Client: My target is an endoribonuclease L-PSP family protein: MTIKRIHPSERFCEISIYNGIAYFAGQVPEETLEKNAYEQTKEVLSLIDKLLAEIGSHKGNILNAQIFLADMQDYAQLNQAWDEWVDRSNPPSRATVEAKLAVPEWKVEIVITAAV

My starting minibinder has 90 residues: GIEEYTVNLPALKKFAKGLSPEEKKAAEKAVEKVIKKADLIDVTAETAVRIMMRGAREAYAAGDPEKAKTQSLYLRNKDGKKVKVTGKLQ

Structure prediction before any mutation:
Amino acid sequence: MTIKRIHPSERFCEISIYNGIAYFAGQVPEETLEKNAYEQTKEVLSLIDKLLAEIGSHKGNILNAQIFLADMQDYAQLNQAWDEWVDRSNPPSRATVEAKLAVPEWKVEIVITAAV
Amino acid sequence: GIEEYTVNLPALKKFAKGLSPEEKKAAEKAVEKVIKKADLIDVTAETAVRIMMRGAREAYAAGDPEKAKTQSLYLRNKDGKKVKVTGKLQ
């Protein structure tokens, strides 16, 4: 079995695929940096959809989502965007925790694994 | 070595601004030219621009402005050969 590495940069790749499972780099906002956690979560989820499509998968194949919030007071805004987006027939497992993120403007970072 | 290409990307703006729609479109158009010229597969211009901008923003936040100015991806052409694409943030 070989590992496929998608879009490697100097420090890490965007997606590692092994044995039918894709492990994603954490997804973060770029266009909504000045917006609230609801808008930032919507952007992050759209980025996840685009990356899934690039590898021939989709949100119904997501196995696990680890969510990091810069501030847990944003939990309701996170869930508002999540509930609008999630595949209710095939929801992933999920955990949400508070963590200081690498860039101060990031209110949310989401790491997924998905079947491919 | 490997085949290398360079593209110009927008500079990081101060105080939490992302790319404007015009900046995004211009950056994607520049990367699309490299994708076509190098016969790159399994990547979109939008994804490549986003990944490089994220890396630059991470480097800037870590106090490494030199690393923030250049961001590289190792992509593949249709022959499966690795191609280095470097974004220079002006």

Where do they meet?

Consultant: The binder's second helix lies across target Glu14, Glu30, Glu54 and a hydrophobic patch around Val103 and Trp106, while its second strand follows the target's Pro8 to Glu10 loop. All structures and outcomes here are computed, and none is measured. Each mutant carries replacements in the baseline, the best binder so far.

Client: Binder Glu46 forms a salt bridge with target Lys50, and binder Ala61 touches target Val103. Could E46R+A61K cost the binder some grip?

Consultant: Yes, the predicted grip loosens sharply, leaving no reliable pose. Arginine may repel target Lys50, and lysine may crowd the hydrophobic patch.

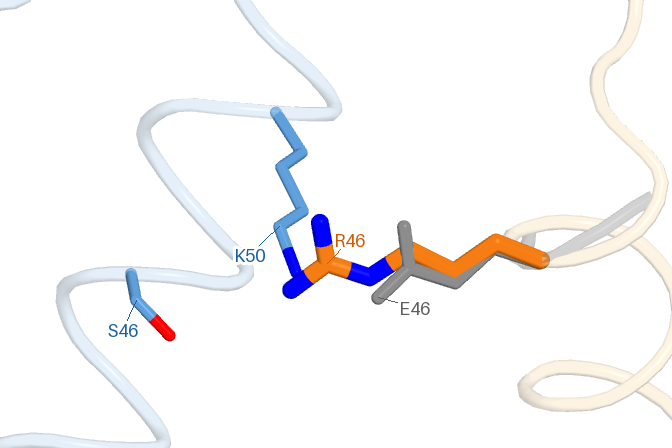
E46R overlaid on the baseline pose near target Ser46 and Lys50, with the old side chain gray, the new orange and target residues blue. The close-ups each come from a single predicted structure, whose polar contacts are dashed; a bond that most other predictions lack is treated as absent in the text.

Client: Binder Lys24 pairs with target Glu31, and binder Arg50 contacts target Glu14, Gln27 and Leu47. Does K24R+R50S compromise binding?

Consultant: Yes, predicted binding suffers. Binder Arg24 pairs with target Glu30 and Glu31, but the serine only hydrogen-bonds to Glu30, probably lacking the reach for the old partners.

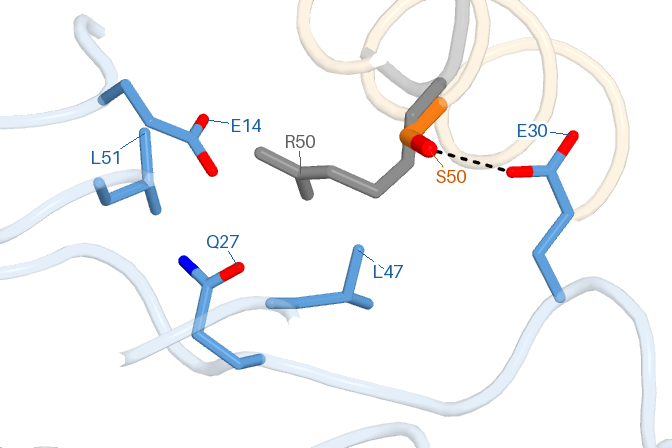
R50S with target Glu14, Gln27, Glu30, Leu47 and Leu51.

Client: How would R50M+M53G change engagement? It removes that same arginine, plus binder Met53, which grazes target Glu30.

Consultant: It weakens modelled engagement. Binder Met50 keeps only target Leu47, and the glycine has no stable partner. Position 50 may need a polar tip as well as length, though glycine could also destabilize the helix.

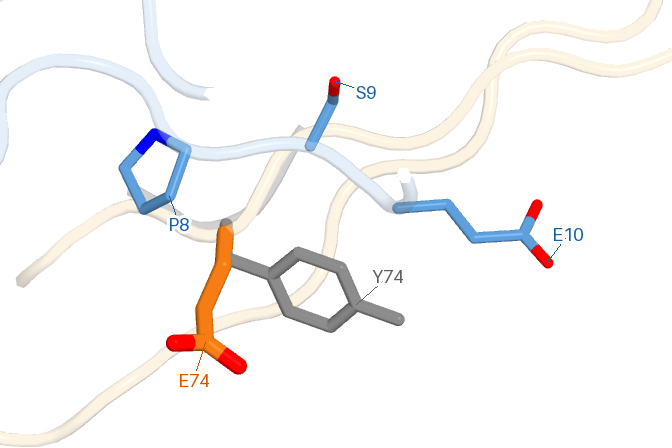
Y74E, a replacement discussed next, with target Pro8, Ser9 and Glu10.

Client: One correction on order: E58P+Y74E comes before that mutant, on the same baseline. Binder Glu58 rests against target Trp106, and binder Tyr74 lines target Pro8 to Glu10, bonding to Pro8's backbone. How would it change engagement?

Consultant: Predicted engagement weakens greatly, with no dependable pose. Proline probably distorts the helix, and the new glutamate may repel target Glu10. R50M+M53G, which follows it, is the milder loss.

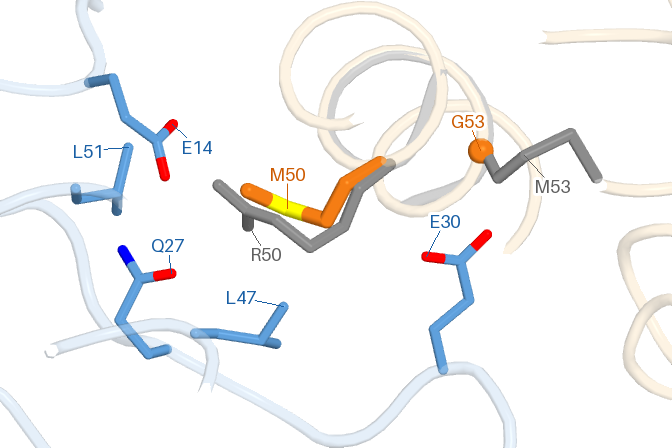
R50M+M53G with target Glu14, Gln27, Glu30, Leu47 and Leu51.

Client: Binder Ile51 touches target His7 and Glu14, and binder Arg54 meets target Phe12, Glu14, Val28 and Trp106. Does I51V+R54P compromise binding?

Consultant: Yes, severely in the prediction, and no convincing pose emerges. Proline removes arginine's salt bridge and packing and likely disrupts the helix; valine's share is unclear.

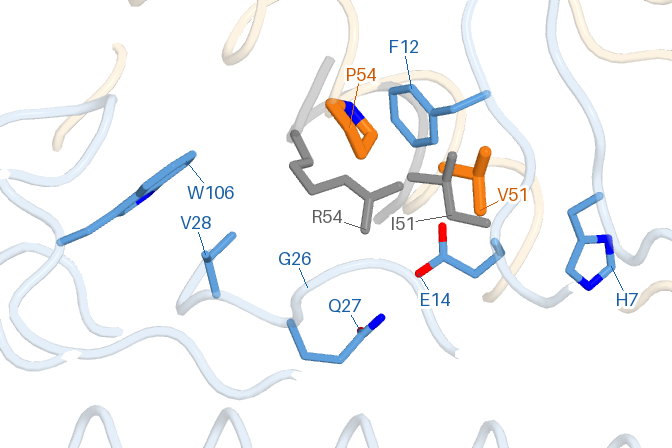
I51V+R54P with target His7, Phe12, Glu14, Gly26, Gln27, Val28 and Trp106.

Client: How would D42E+R54F change engagement? Binder Arg54 goes again, along with Asp42, which skims target His7 and Glu54.

Consultant: Computed engagement falls steeply, and the placement is uncertain. Phenylalanine suits a helix better than proline but cannot pair with target Glu14, suggesting that arginine itself matters, although neither mutant isolates it.

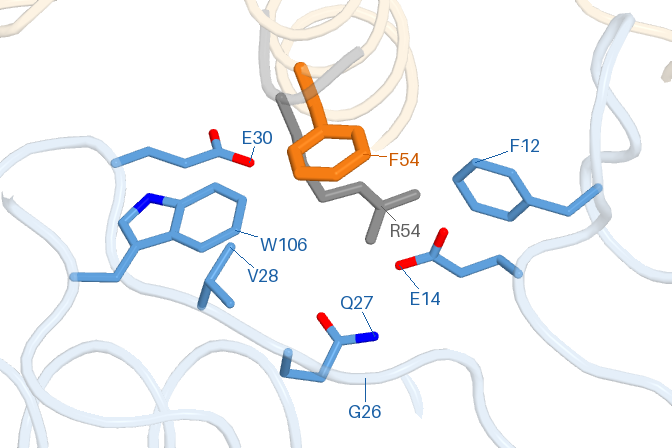
R54F with target Phe12, Glu14, Gly26, Gln27, Val28, Glu30 and Trp106.

Client: Binder Val43 touches target His7, and binder Arg57 contacts target Glu30, Leu33 and Val103. Could V43L+R57Q cost some grip?

Consultant: Yes, the expected grip is far looser, without a settled pose. Glutamine cannot keep the salt bridge to target Glu30, and leucine may fit poorly against His7.

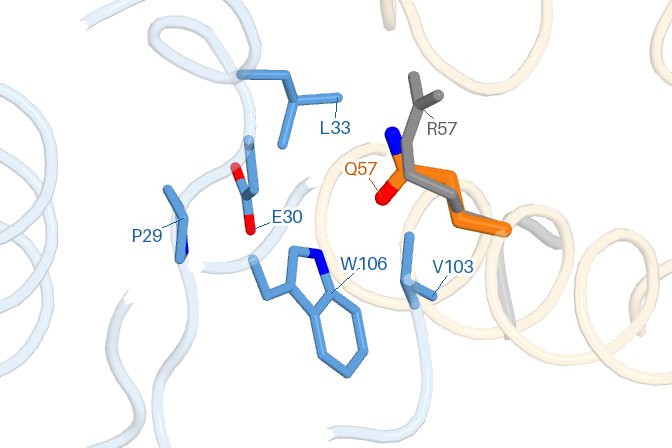
R57Q with target Pro29, Glu30, Leu33, Val103 and Trp106.

Client: Binder Thr47 hydrogen-bonds to target Glu54. Does D42G+T47N, which also removes the binder's lightly engaged Asp42, compromise binding?

Consultant: Yes, predicted binding is much poorer, with no trustworthy pose. Asparagine may miss threonine's hydrogen-bond geometry, while glycine may slacken the loop.

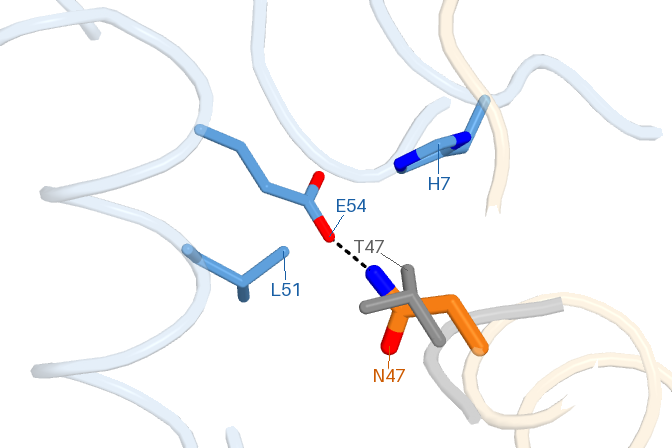
T47N with target His7, Leu51 and Glu54.

Client: How would E46L+T47I change engagement, given the old residues' bonds to target Lys50 and Glu54?

Consultant: It greatly weakens modelled engagement, leaving the pose unresolved. Neither hydrocarbon side chain can supply those bonds, so this charged stretch of target helix seems to prefer polar partners.

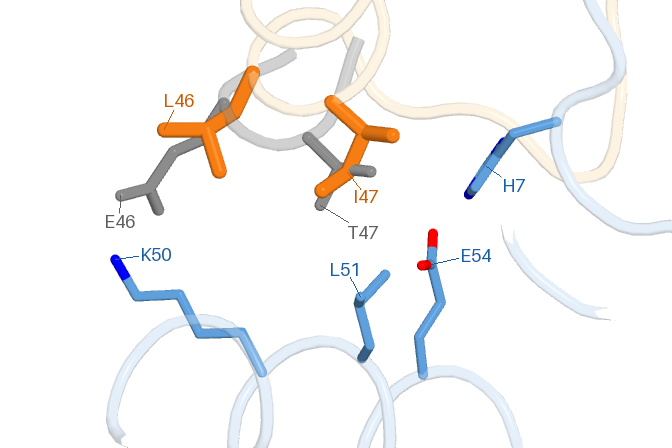
E46L+T47I with target His7, Lys50, Leu51 and Glu54.

Client: Binder Pro10 has no lasting contact, and binder Gly18 brushes target Glu30, Glu31, Leu33 and Glu34. Could P10A+G18N cost some grip?

Consultant: Yes, the predicted grip loosens, although binder Asn18 hydrogen-bonds to target Glu34 and the backbone of Glu31. Those gains don't explain the result; perhaps proline or glycine shapes the loop.

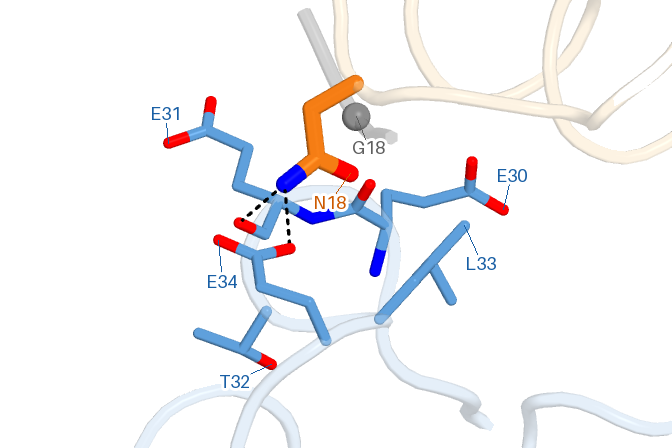
G18N with target Glu30, Glu31, Thr32, Leu33 and Glu34.

Client: Binder Leu19 grazes target Glu30, and binder Thr44 hydrogen-bonds to target Glu54. Does L19T+T44H compromise binding?

Consultant: No, it's a predicted improvement and becomes the baseline. Binder Thr19 hydrogen-bonds to target Glu31, while binder His44 lies against target Glu54 and makes a backbone hydrogen bond with His7. Binder Asp42 now pairs with target Lys4, touches Ile6 and bonds to His7's backbone. This anchoring plausibly outweighs some packing lost elsewhere, though neither replacement can take sole credit.

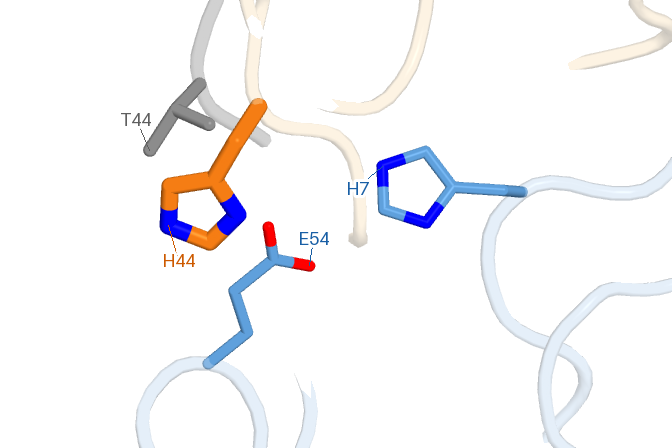
T44H with target His7 and Glu54.

Client: In this baseline, binder Phe15 rests on target Glu105, and binder Ala16 skims target Glu34. How would F15N+A16K change engagement?

Consultant: It strengthens computed engagement, so both replacements stay. Each new residue only brushes target Glu34, so contacts offer little explanation. Added positive charge may suit this acidic surface.

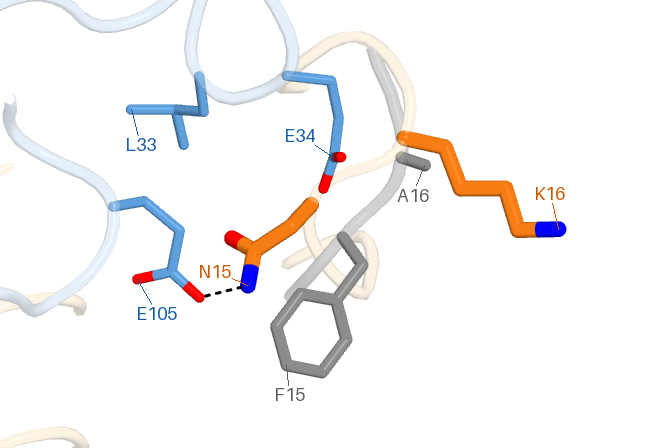
F15N+A16K with target Leu33, Glu34 and Glu105.

Client: Binder Lys17 has no regular partner, and binder Leu73 touches target Ser9. Could K17N+L73K cost some grip?

Consultant: Yes, the predicted grip loosens greatly, and the binder sits differently. Its Asn17 remains unengaged, while its Lys73 just reaches target Leu33. A charge on this strand may disfavor the earlier arrangement.

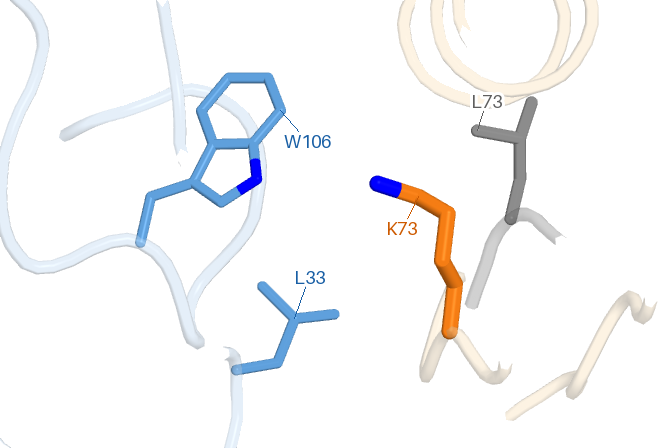
L73K with target Leu33 and Trp106, the old binder overlaid on the new pose.

Client: Binder Glu58 still touches target Trp106, and binder Tyr74 follows target Pro8 to Glu10. Does E58V+Y74L compromise binding?

Consultant: No, modelled binding improves, making this the baseline. Binder Val58 meets target Ala102 and Trp106, while binder Leu74 keeps tyrosine's backbone bond and packing. Unlike the earlier proline and glutamate, these residues may improve the hydrophobic fit without kinking or repulsion. The gain comes despite binder Arg50 and Lys67 losing salt bridges to target Glu14 and Glu10.

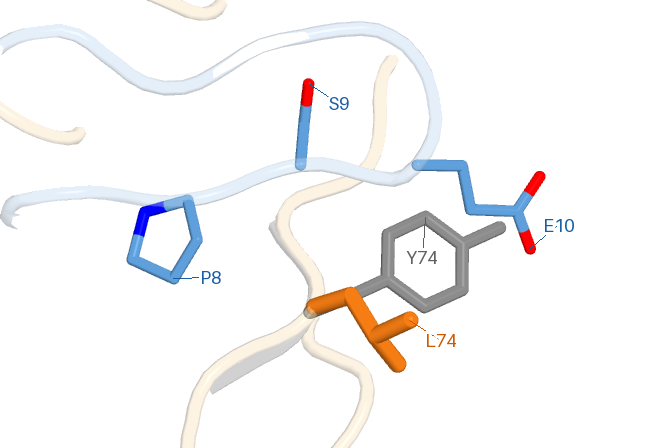
Y74L with target Pro8, Ser9 and Glu10.

Client: Binder Lys16 now lies against target Glu105, and binder Leu75 against target His7 and Pro8. How would K16D+L75F change engagement?

Consultant: It weakens predicted engagement. Binder Asp16 touches target Glu34 instead, and binder Phe75 keeps only target His7. Repulsion between acids or an awkward aromatic fit could be responsible.

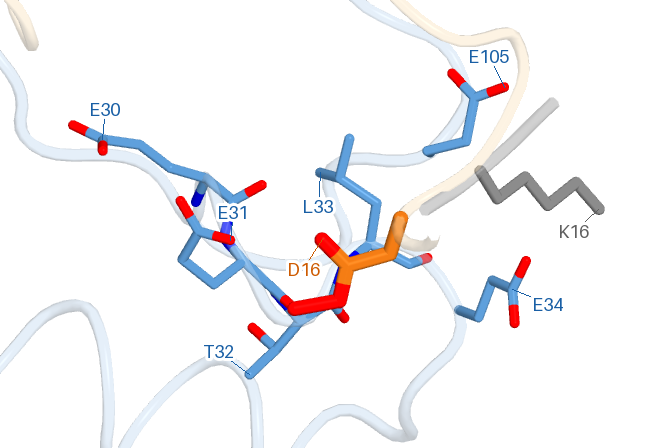
K16D with target Glu30, Glu31, Thr32, Leu33, Glu34 and Glu105.

Client: Binder Ala48 grazes target His7, and binder Leu74 packs against target Ser9 and Glu10. Could A48F+L74M cost some grip?

Consultant: Yes, the computed grip loosens. Binder Phe48 still hardly reaches target His7, and binder Met74 keeps the backbone bond to target Pro8 but loses the packing. That loss may contribute, even though binder Leu73 picks up target His7 and Ser9.

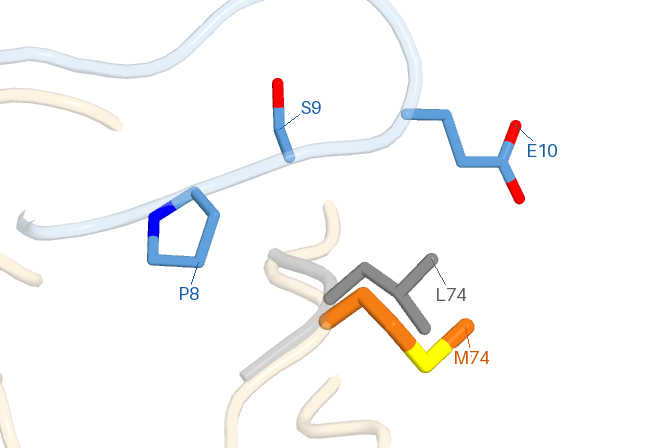
L74M with target Pro8, Ser9 and Glu10.

Client: Which design comes out best?

Consultant: The one carrying F15N+A16K+L19T+T44H+E58V+Y74L, predicted to bind far better than the start, with a confidently modelled interface: GIEEYTVNLPALKKNKKGTSPEEKKAAEKAVEKVIKKADLIDVHAETAVRIMMRGARVAYAAGDPEKAKTQSLLLRNKDGKKVKVTGKLQ

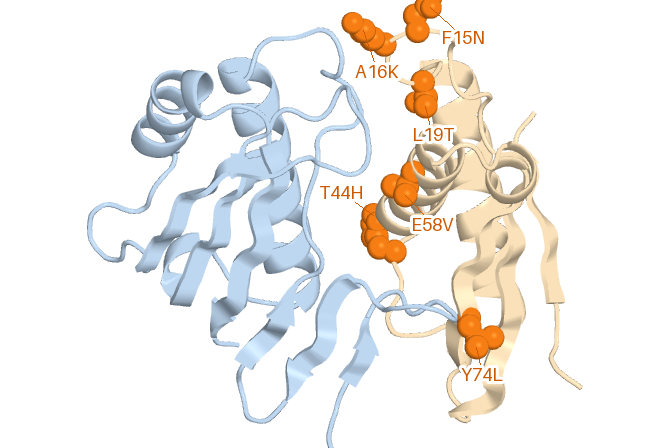
The final complex, with the target pale blue, the binder pale orange and side chains differing from the start as orange spheres.

Client: What does this target want from a binder?

Consultant: The predictions favor an intact second helix that runs from polar to hydrophobic. Binder Glu46 and Thr47 supply polar partners for target Lys50 and Glu54. Binder Arg50, Arg54 and Arg57 offer long, positive side chains near target Glu14, Gln27 and Glu30 while packing against nonpolar neighbors. Compact binder Val58 and Ala61 cover target Ala102, Val103 and Trp106.

Around the target's Lys4 to Glu10 stretch, they favor backbone hydrogen bonds involving binder Asp42, His44 and Leu74, with aliphatic packing from its Val43, Ile51, Leu74 and Leu75. Near target Glu31 and Glu105, polar or positive residues such as binder Lys16, Thr19 and Lys24 suit the surface.

They disfavor proline or glycine in that helix, losing its arginines, hydrophobic residues at binder positions 46 and 47, acids facing acidic loops, and lysine at binder position 61 or 73. Because the replacements come in pairs, each single-position preference remains an inference.